Shaping a nanobody against a Gordonia DUF3263 protein

The target is a DUF3263 domain-containing protein from Gordonia, possibly just one domain of it: MNDATELVAYAESWYRYGGGDPDDILVRFGLTEVAYFTRLREALSTDTTLDPAVRDAIDEVASRRIDAGPGHAMPA

The starting binder is a nanobody of 119 residues: QVQLVESGGGLVQAGGSLRLSCAASGSTFGILLMGWYRQAPGKQRELVAAIMDDGDTLYADSVKGRFTISRDNAKNTVYLQMNSLKPGDTAVYYCNLFQEVGGRFYSYWGQGTQVTVSS

A model of the two together, with the target as the first chain:
């Protein structure tokens, strides 16, 4: 189940460190990297509980992850 | 690109200790974190411990107080000291490196090292 609260809680743990490993996101949420961060931004747009500075920092990371696209390493 | 080489796994009796090592080589700029995940048969891979670029650490609740992650920056090597091992710690342990370079994010994994804890 991909509750908006769970998506935000995960981001609170990882936003300072790039937002989360794409494989971990897939395992936890069943979401692709882009899908997770897209839904995260939707959740943040209606969230009133986070410190505005933290919310903005999470949103910035989410935006960077969406814009970066598929850049994760492939086994050589 | 980055290569990760794990070592230190093996068979140990419950209550015992092991120390895992993971050496990173290649393009090691922009590292955000290095860490250890584990996967037991029939289970999903789970985070065990991570050490961030700023030195902060994160542990799974199930290993807190028993496992310690550390890093030797001169060798680009992370260690996982595993004490008071339990049969439930049996898994393949994978080293992970997460990196941002040029606005892109990369995740690298080692080949895995087996840890087996016998009762």
């Amino acid at each position: 189940m991909n509750d908006a609260t769970e998506l935000v809680a995960y981001a609170e743990s990882w936003y300072r460190y790039g937002g989360g490993d794409p494989d971990d996101i897939l395992v936890r949420f069943g979401l692709t990297e882009v899908a997770y961060f897209t839904r995260l931004r939707e959740a943040l747009s209606t969230d009133t509980t986070l410190d505005p500075a933290v919310r903005d920092a999470i949103d910035e990371v989410a935006s960077r992850r969406i814009d970066a696209g598929p850049g994760h390493a492939m086994p050589a | 690109q980055v290569q990760l080489v794990e070592s230190g796994g093996g068979l140990v009796q419950a209550g015992g200790s092991l120390r895992l090592s993971c050496a990173a080589s290649g393009s090691t700029f922009g590292i955000l974190l290095m860490g250890w995940y584990r996967q037991a048969p029939g289970k999903q891979r789970e985070l065990v411990a991570a050490i961030m670029d700023d030195g902060d650490t994160l542990y799974a609740d199930s290993v807190k107080g028993r496992f310690t992650i550390s890093r030797d920056n001169a060798k680009n090597t992370v260690y996982l000291q595993m004490n008071s091992l339990k049969p439930g710690d049996t898994a393949v342990y994978y080293c992970n490196l997460f990196q941002e370079v040029g606005g892109r994010f990369y995740s690298y994994w080692g080949q895995g090292t087996q840890v087996t804890v016998s009762s």

Numbering runs sequentially along each chain, not by an antibody scheme. All structures and effects on binding here come from prediction, not from laboratory measurement.

The site has an aromatic patch at Trp14 and Tyr17, a glycine-rich loop leading into an acidic stretch from Asp21 to Asp24, and a flank running onward from Arg64 and Arg65. The nanobody's CDR1 and CDR2 loops start out on the aromatic patch, while CDR3 spans the rest, helped by framework residues. Each trial mutates the best binder so far, the baseline, and the contact partners we name belong to the target.

Trial 1. We begin with Asp56Gly in CDR2 and Ser107Tyr in CDR3. Asp56 hydrogen-bonds to the target's Tyr17, while Ser107 hydrogen-bonds to Asp21 and rests against Pro22. Predicted affinity falls sharply, and the complex cannot be modelled reliably. A tyrosine ring may be too large for the serine's place, though losing the aspartate could matter too.

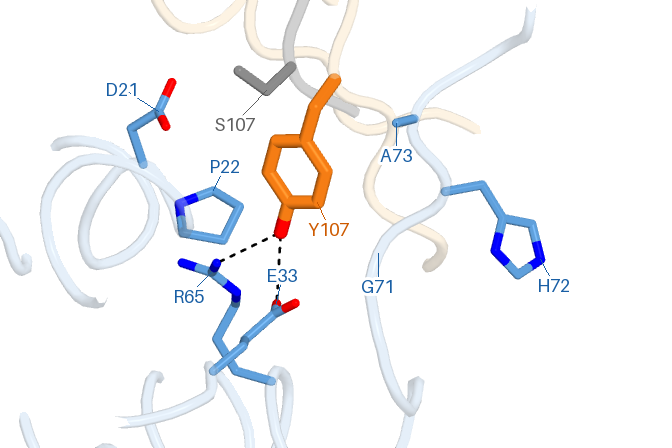
Ser107Tyr near the target's Asp21, Pro22 and His72, with the old side chain gray, the new one orange and target residues blue. Only one of the repeated predictions is pictured each time, with dashes for its possible hydrogen bonds; some don't hold up in repeat predictions, and the text doesn't count them.

Trial 2. Next come Leu58Gly, Glu100Trp, Ser107Arg and Tyr108Met. Leu58 lies on the target's Trp14, Glu100 forms a salt bridge with Arg64, Ser107 holds Asp21, and Tyr108 touches Ala73. The variant ranks far lower, with no dependable binding position. Although arginine might seem suited to an acidic stretch, any benefit is outweighed in this combination.

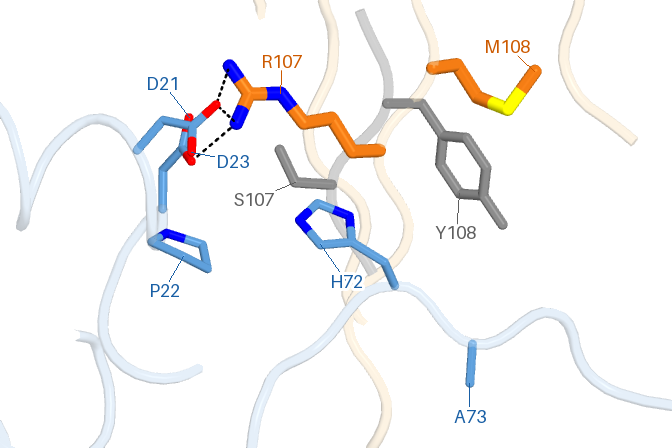
Ser107Arg and Tyr108Met beside the target's Asp21, Asp23 and Ala73.

Trial 3. Gly103Gln and Arg104Gln alter CDR3, where the glycine grazes the target's Ala68 and the arginine has no stable partner. Predicted affinity is essentially unchanged, so the baseline stays. Gln104 hydrogen-bonds to His72, and the binder's Ser107 and Tyr108 pick up contacts with His72 and Met74. Extra contacts along this flank apparently need not pay.

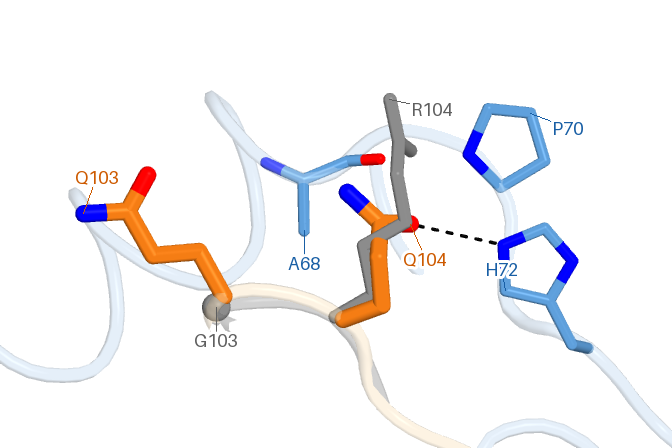
Arg104Gln and Gly103Gln with the target's Ala68, Pro70 and His72.

Trial 4. Leu32Phe in CDR1 and Leu58Lys in CDR2 replace leucines that sit on the target's Tyr17 and Trp14, respectively. Predicted affinity rises, and both mutations enter the baseline. Phe32 covers Gly18 as well as Tyr17, while Lys58 lies along Trp14 and Tyr17 and hydrogen-bonds to the Ser13 backbone. Lysine probably fits because its hydrocarbon stem can pack on rings while its tip reaches a polar partner, though either mutation could be responsible for the gain.

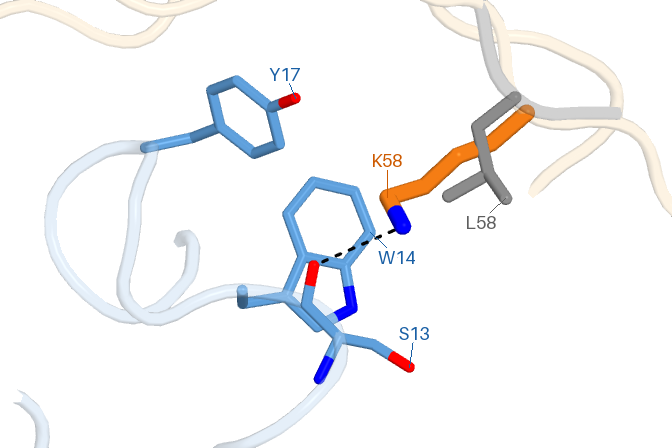
Leu58Lys with the target's Ser13, Trp14 and Tyr17.

Trial 5. Now we try Lys58His and Phe98Arg. Lys58 has the contacts just described, and Phe98 in CDR3 covers the target's Gly18, Gly20, Asp21 and Pro22. This is expected to be a much weaker binder, and its placement is uncertain. Histidine lacks lysine's reach, and arginine may bury a charge where a nonpolar surface fits better.

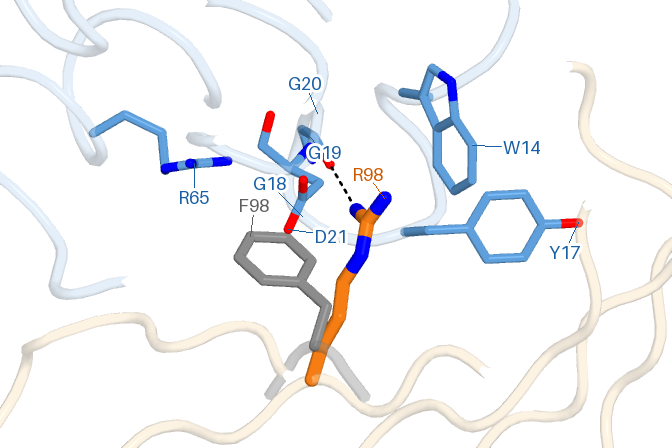
Phe98Arg at the target's loop from Tyr17 to Asp21.

Trial 6. Asp53Thr changes a CDR2 residue that only brushes the target's Tyr17, and Tyr108Met changes one with no stable contact in this baseline. The pair ranks higher and is carried forward. Met108 packs against Met74, while Thr53 has no lasting partner. Nearby, the binder's Thr57 gains a backbone hydrogen bond to Tyr17 as Asp54 loses its bond there, and Lys58 adds a bond to Ser13. Part of the benefit may therefore come indirectly, from CDR2 settling differently.

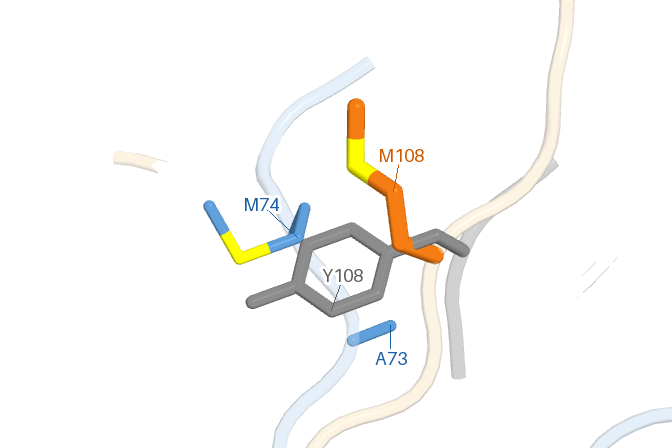
Tyr108Met beside the target's Ala73 and Met74.

Trial 7. The mutations are Phe32Tyr, Asp56Gly, Arg104Tyr and Ser107Lys. Phe32 rests on the target's Gly18, Asp56 skims Arg16 and Tyr17, Arg104 lies against His72, and Ser107 meets Asp21, Pro22 and the His72 backbone. Predicted affinity is far lower, and no convincing complex emerges. Crowding at position 107 is again plausible, but there are several suspects.

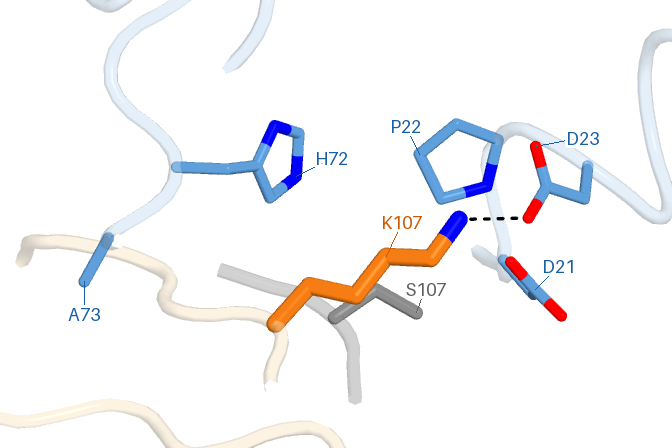
Ser107Lys near the target's Asp21, Pro22, Asp23 and His72.

Trial 8. Arg104Val, Phe105Tyr, Tyr106Thr and Ser107Ile rewrite a run of CDR3. All four original residues contact the target's His72, with Phe105 also on Arg65 and Ala68, and Ser107 on Asp21 and Pro22. The design ranks much lower and cannot be placed with confidence. Isoleucine has no hydroxyl to offer Asp21, and the new branched side chains may also reshape the loop.

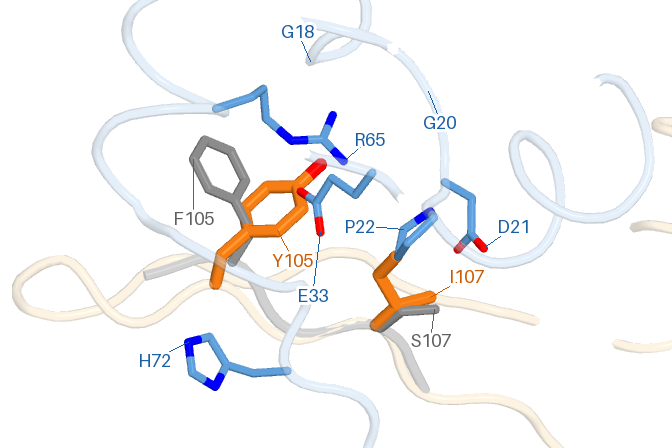
Phe105Tyr and Ser107Ile laid onto the baseline's pose, with the target's Asp21, Pro22, Arg65 and His72.

Trial 9. Here we combine Thr57Lys, Lys58Leu, Phe98Tyr and Met108Tyr. Thr57 and Lys58 engage the target's Tyr17, with Lys58 also on Ser13 and Trp14; Phe98 covers the glycine-rich loop and Arg65, and Met108 touches Met74. Predicted affinity falls steeply. Tyr98 does hydrogen-bond to the backbone of Tyr17 and Gly20, but Lys57 loses contact, Leu58 keeps only Trp14, and Tyr108 just grazes Pro75. The new bonds seem not to repay what CDR2 gives up.

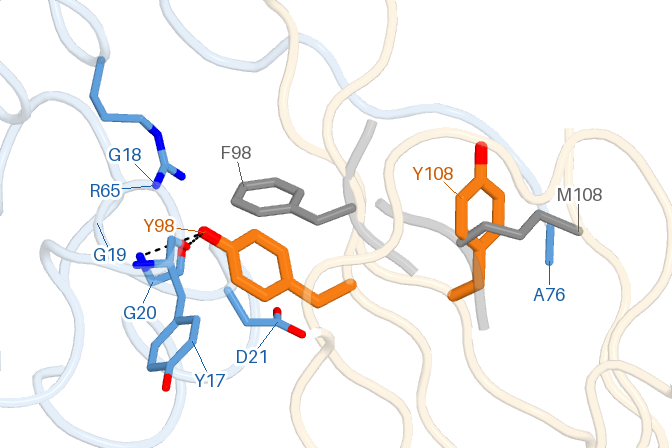
Phe98Tyr and Met108Tyr, with the target's Tyr17, Gly20, Asp21 and Ala76.

Trial 10. Leu33Met, Met52Leu, Asp56Met and Thr57Leu all surround the target's Tyr17. Leu33 and Met52 pack against it, Asp56 brushes it, and Thr57 makes the backbone bond. A much weaker binder is expected, with no trustworthy model of the complex. Simply making this region more hydrophobic does not appear to suit it.

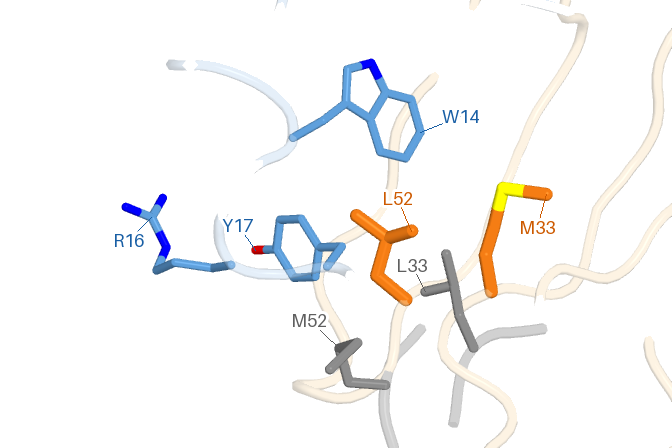
Met52Leu and Leu33Met beside the target's Trp14, Arg16 and Tyr17.

Trial 11. We turn to Phe32Ser, Asp56Tyr, Phe98Gly and Arg104Lys. The two phenylalanines share the target's glycine-rich loop, Asp56 lightly meets Arg16 and Tyr17, and Arg104 rests on His72. The ranking is far lower, and the binding position is unresolved. Glycines expose their backbone for close packing, and removing both rings probably leaves that surface uncovered.

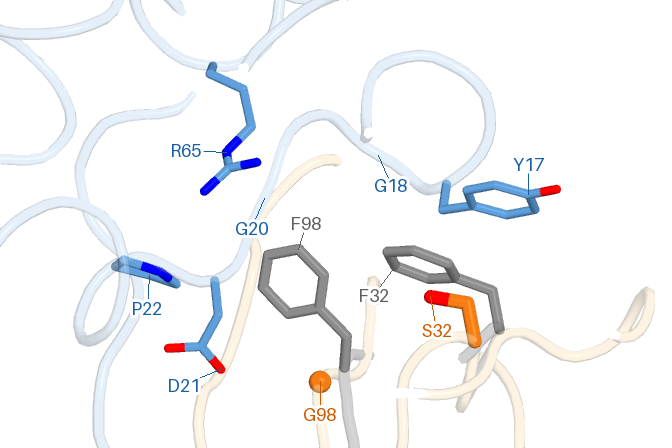
Phe98Gly and Phe32Ser at the target's Tyr17, Gly18, Gly20 and Asp21.

Trial 12. Phe32Leu and Leu33Tyr change CDR1 neighbours that pack on the target's Gly18 and Tyr17, respectively. Predicted affinity falls. Leu32 sits on Tyr17 instead of Gly18, while Tyr33 reaches Trp14 and hydrogen-bonds to the Asp21 backbone. In CDR2, Thr57 loses its bond to Tyr17 and Lys58 loses one to Ser13. Undoing the arrangement from trial 6 may be the cost.

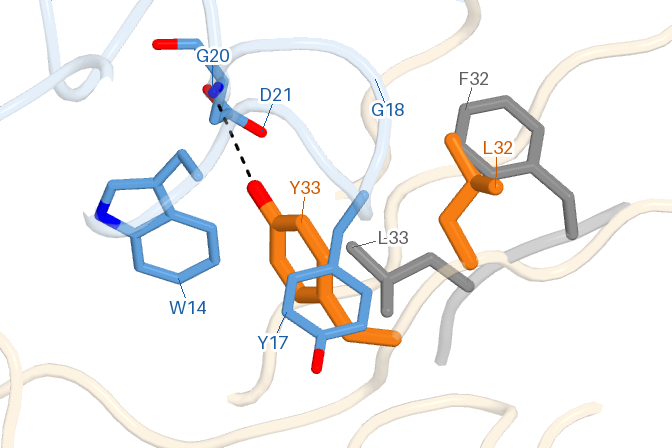
Leu33Tyr and Phe32Leu with the target's Trp14, Tyr17, Gly18 and Asp21.

Trial 13. Leu33Ala shortens a side chain lying on the target's Tyr17, and Tyr106Trp enlarges one lying on His72. This variant ranks lower than the baseline. Ala33 no longer holds a contact, Trp106 finds only the same histidine, and the binder's Phe98 slips off Arg65. The likely reading is lost packing at the aromatic patch with nothing to offset it.

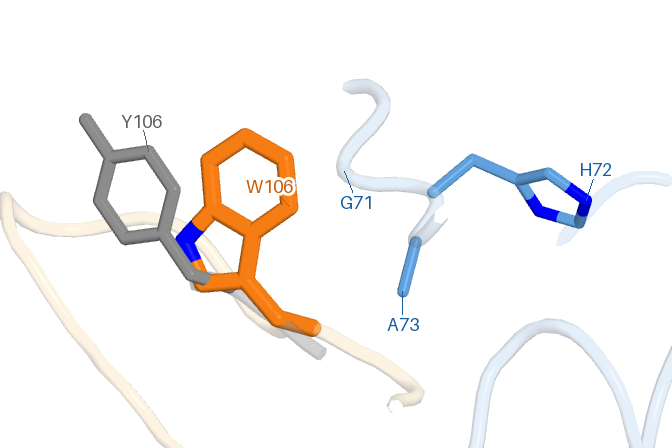
Tyr106Trp beside the target's Gly71, His72 and Ala73.

Trial 14. Thr57Leu and Ser107Glu replace the residues that hydrogen-bond to the target's Tyr17 and Asp21, respectively. Predicted affinity is much lower, without a credible binding arrangement. Glutamate would bring negative charge close to Asp21 and Asp23, so repulsion is a reasonable guess. However, Thr57Leu also appears in trial 10 and may contribute.

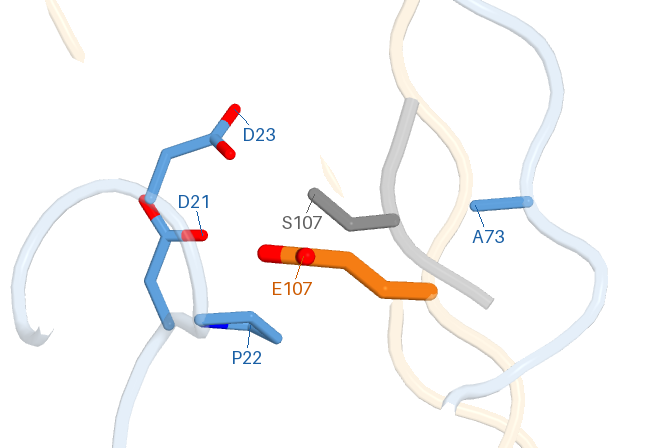
Ser107Glu near the target's Asp21, Pro22 and Asp23.

Trial 15. This set is Leu33Tyr, Ala50Leu, Phe98Leu and Met108Tyr. Leu33 touches the target's Tyr17, Ala50 in CDR2 has no regular partner, Phe98 covers the glycine-rich loop, and Met108 lies on Met74. The design is expected to be a stronger binder and becomes the baseline. Tyr33 packs on Trp14, and Leu50 bridges Trp14 and Tyr17. Leu98 keeps only Asp21, Tyr108 loses contact, and the binder's Arg104 settles against Ala68 and Gly71. Fuller packing of the aromatic patch plausibly drives the gain. Leu33Tyr is also in trial 12, so its value may depend on neighbours, such as Phe32 or a smaller residue at 98.

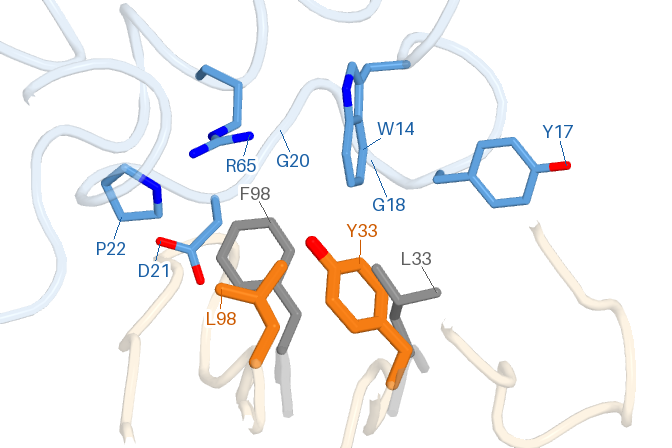
Phe98Leu and Leu33Tyr with the target's Trp14, Tyr17, Gly18 and Asp21.

Trial 16. We apply Phe32Leu, Leu50Ala, Lys58Ile and Phe105Tyr. The first three positions all touch the target's Tyr17, with Leu50 and Lys58 also on Trp14, and Phe105 leans on Arg65. Predicted affinity falls a long way. Leu32 and Ala50 make only glancing contact, Ile58 keeps Trp14 but loses Ser13 and Tyr17, and the Thr57 backbone bond disappears. Tyr105 still meets Arg65, which points to the aromatic patch as the likelier source of the loss.

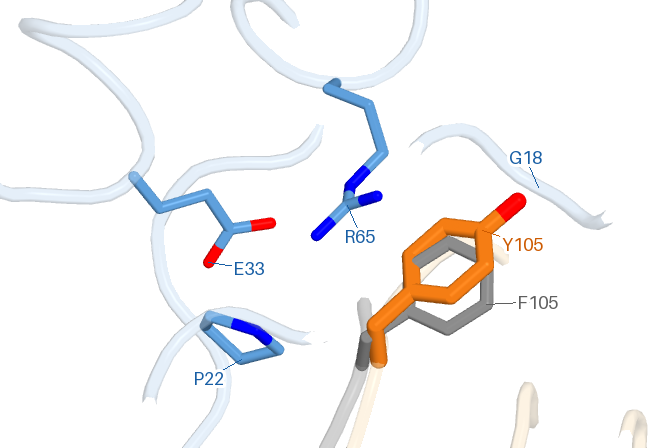
Phe105Tyr near the target's Gly18, Pro22 and Arg65.

Trial 17. Consider Leu50Val, Asp56Gly, Gly103Pro and Ser107Thr. Leu50 spans the target's Trp14 and Tyr17, Asp56 and Gly103 skim Tyr17 and Ala68, and Ser107 now hydrogen-bonds to both Asp21 and Asp23. The result ranks far lower. Val50 hardly reaches Trp14, and Thr107, despite its hydroxyl, trades the aspartates for backbone bonds with His72 and Met74. The binder's Glu100 regains its salt bridge to Arg64, but that seems poor compensation.

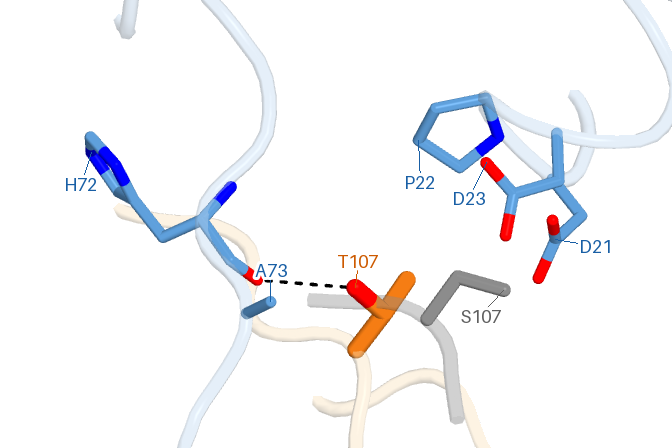
Ser107Thr with the target's Asp21, Pro22, Asp23 and His72.

Trial 18. Phe32Leu and Tyr33Lys replace the CDR1 rings, the first lying on the target's Tyr17 and Gly18, the second on Trp14. Predicted affinity is far lower. Lys33 still touches Trp14 and forms a salt bridge with Asp21, but Leu32 only brushes Tyr17. The binder's Leu47 leaves Trp14, and Leu50 and Thr57 lose their hold on Tyr17. The charge pair apparently cannot make up for the disturbed packing.

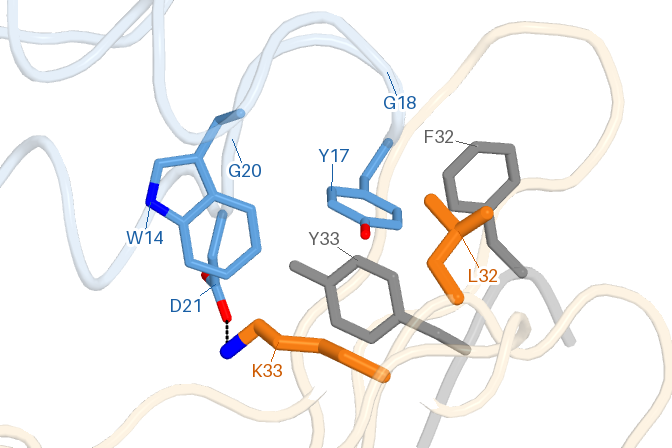
Tyr33Lys and Phe32Leu with the target's Trp14, Tyr17, Gly18 and Asp21.

The best design overall comes from trial 15: QVQLVESGGGLVQAGGSLRLSCAASGSTFGIFYMGWYRQAPGKQRELVALIMTDGDTKYADSVKGRFTISRDNAKNTVYLQMNSLKPGDTAVYYCNLLQEVGGRFYSYWGQGTQVTVSS

It carries Leu32Phe, Leu33Tyr, Ala50Leu, Asp53Thr, Leu58Lys and Phe98Leu, with position 108 back to tyrosine. Its predicted affinity is far higher than the starting nanobody's, and its interface is modelled with confidence.

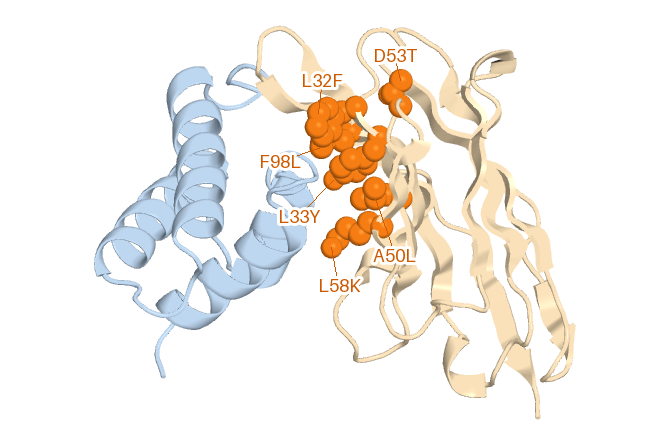
The whole final complex, with the target pale blue, the binder pale orange and side chains that differ from the start as orange spheres.

So what does this target want? Since mutations always come in groups, the lessons for single positions are inferences. The predictions favor close cover of the target's Trp14 and Tyr17, from rings at binder positions 32 and 33 and leucine at 50, alongside the original Leu47 and Met52. They favor lysine at 58, which packs while reaching Ser13, and a CDR2 arrangement that keeps the Thr57 backbone bond to Tyr17.

At the acidic stretch, they favor a nonpolar residue at binder position 98 and the original polar partners: Asn96 for the target's Asp21, Trp109 for Asp23, and the small Ser107 for both. Every variant that replaces this serine ranks far lower. The flank beyond Arg65 seems more forgiving, accepting glutamines at binder positions 103 and 104. The things to avoid are shrinking the side chains on the aromatic patch, putting bulk or charge at 107, and giving up snug packing for an isolated hydrogen bond or salt bridge.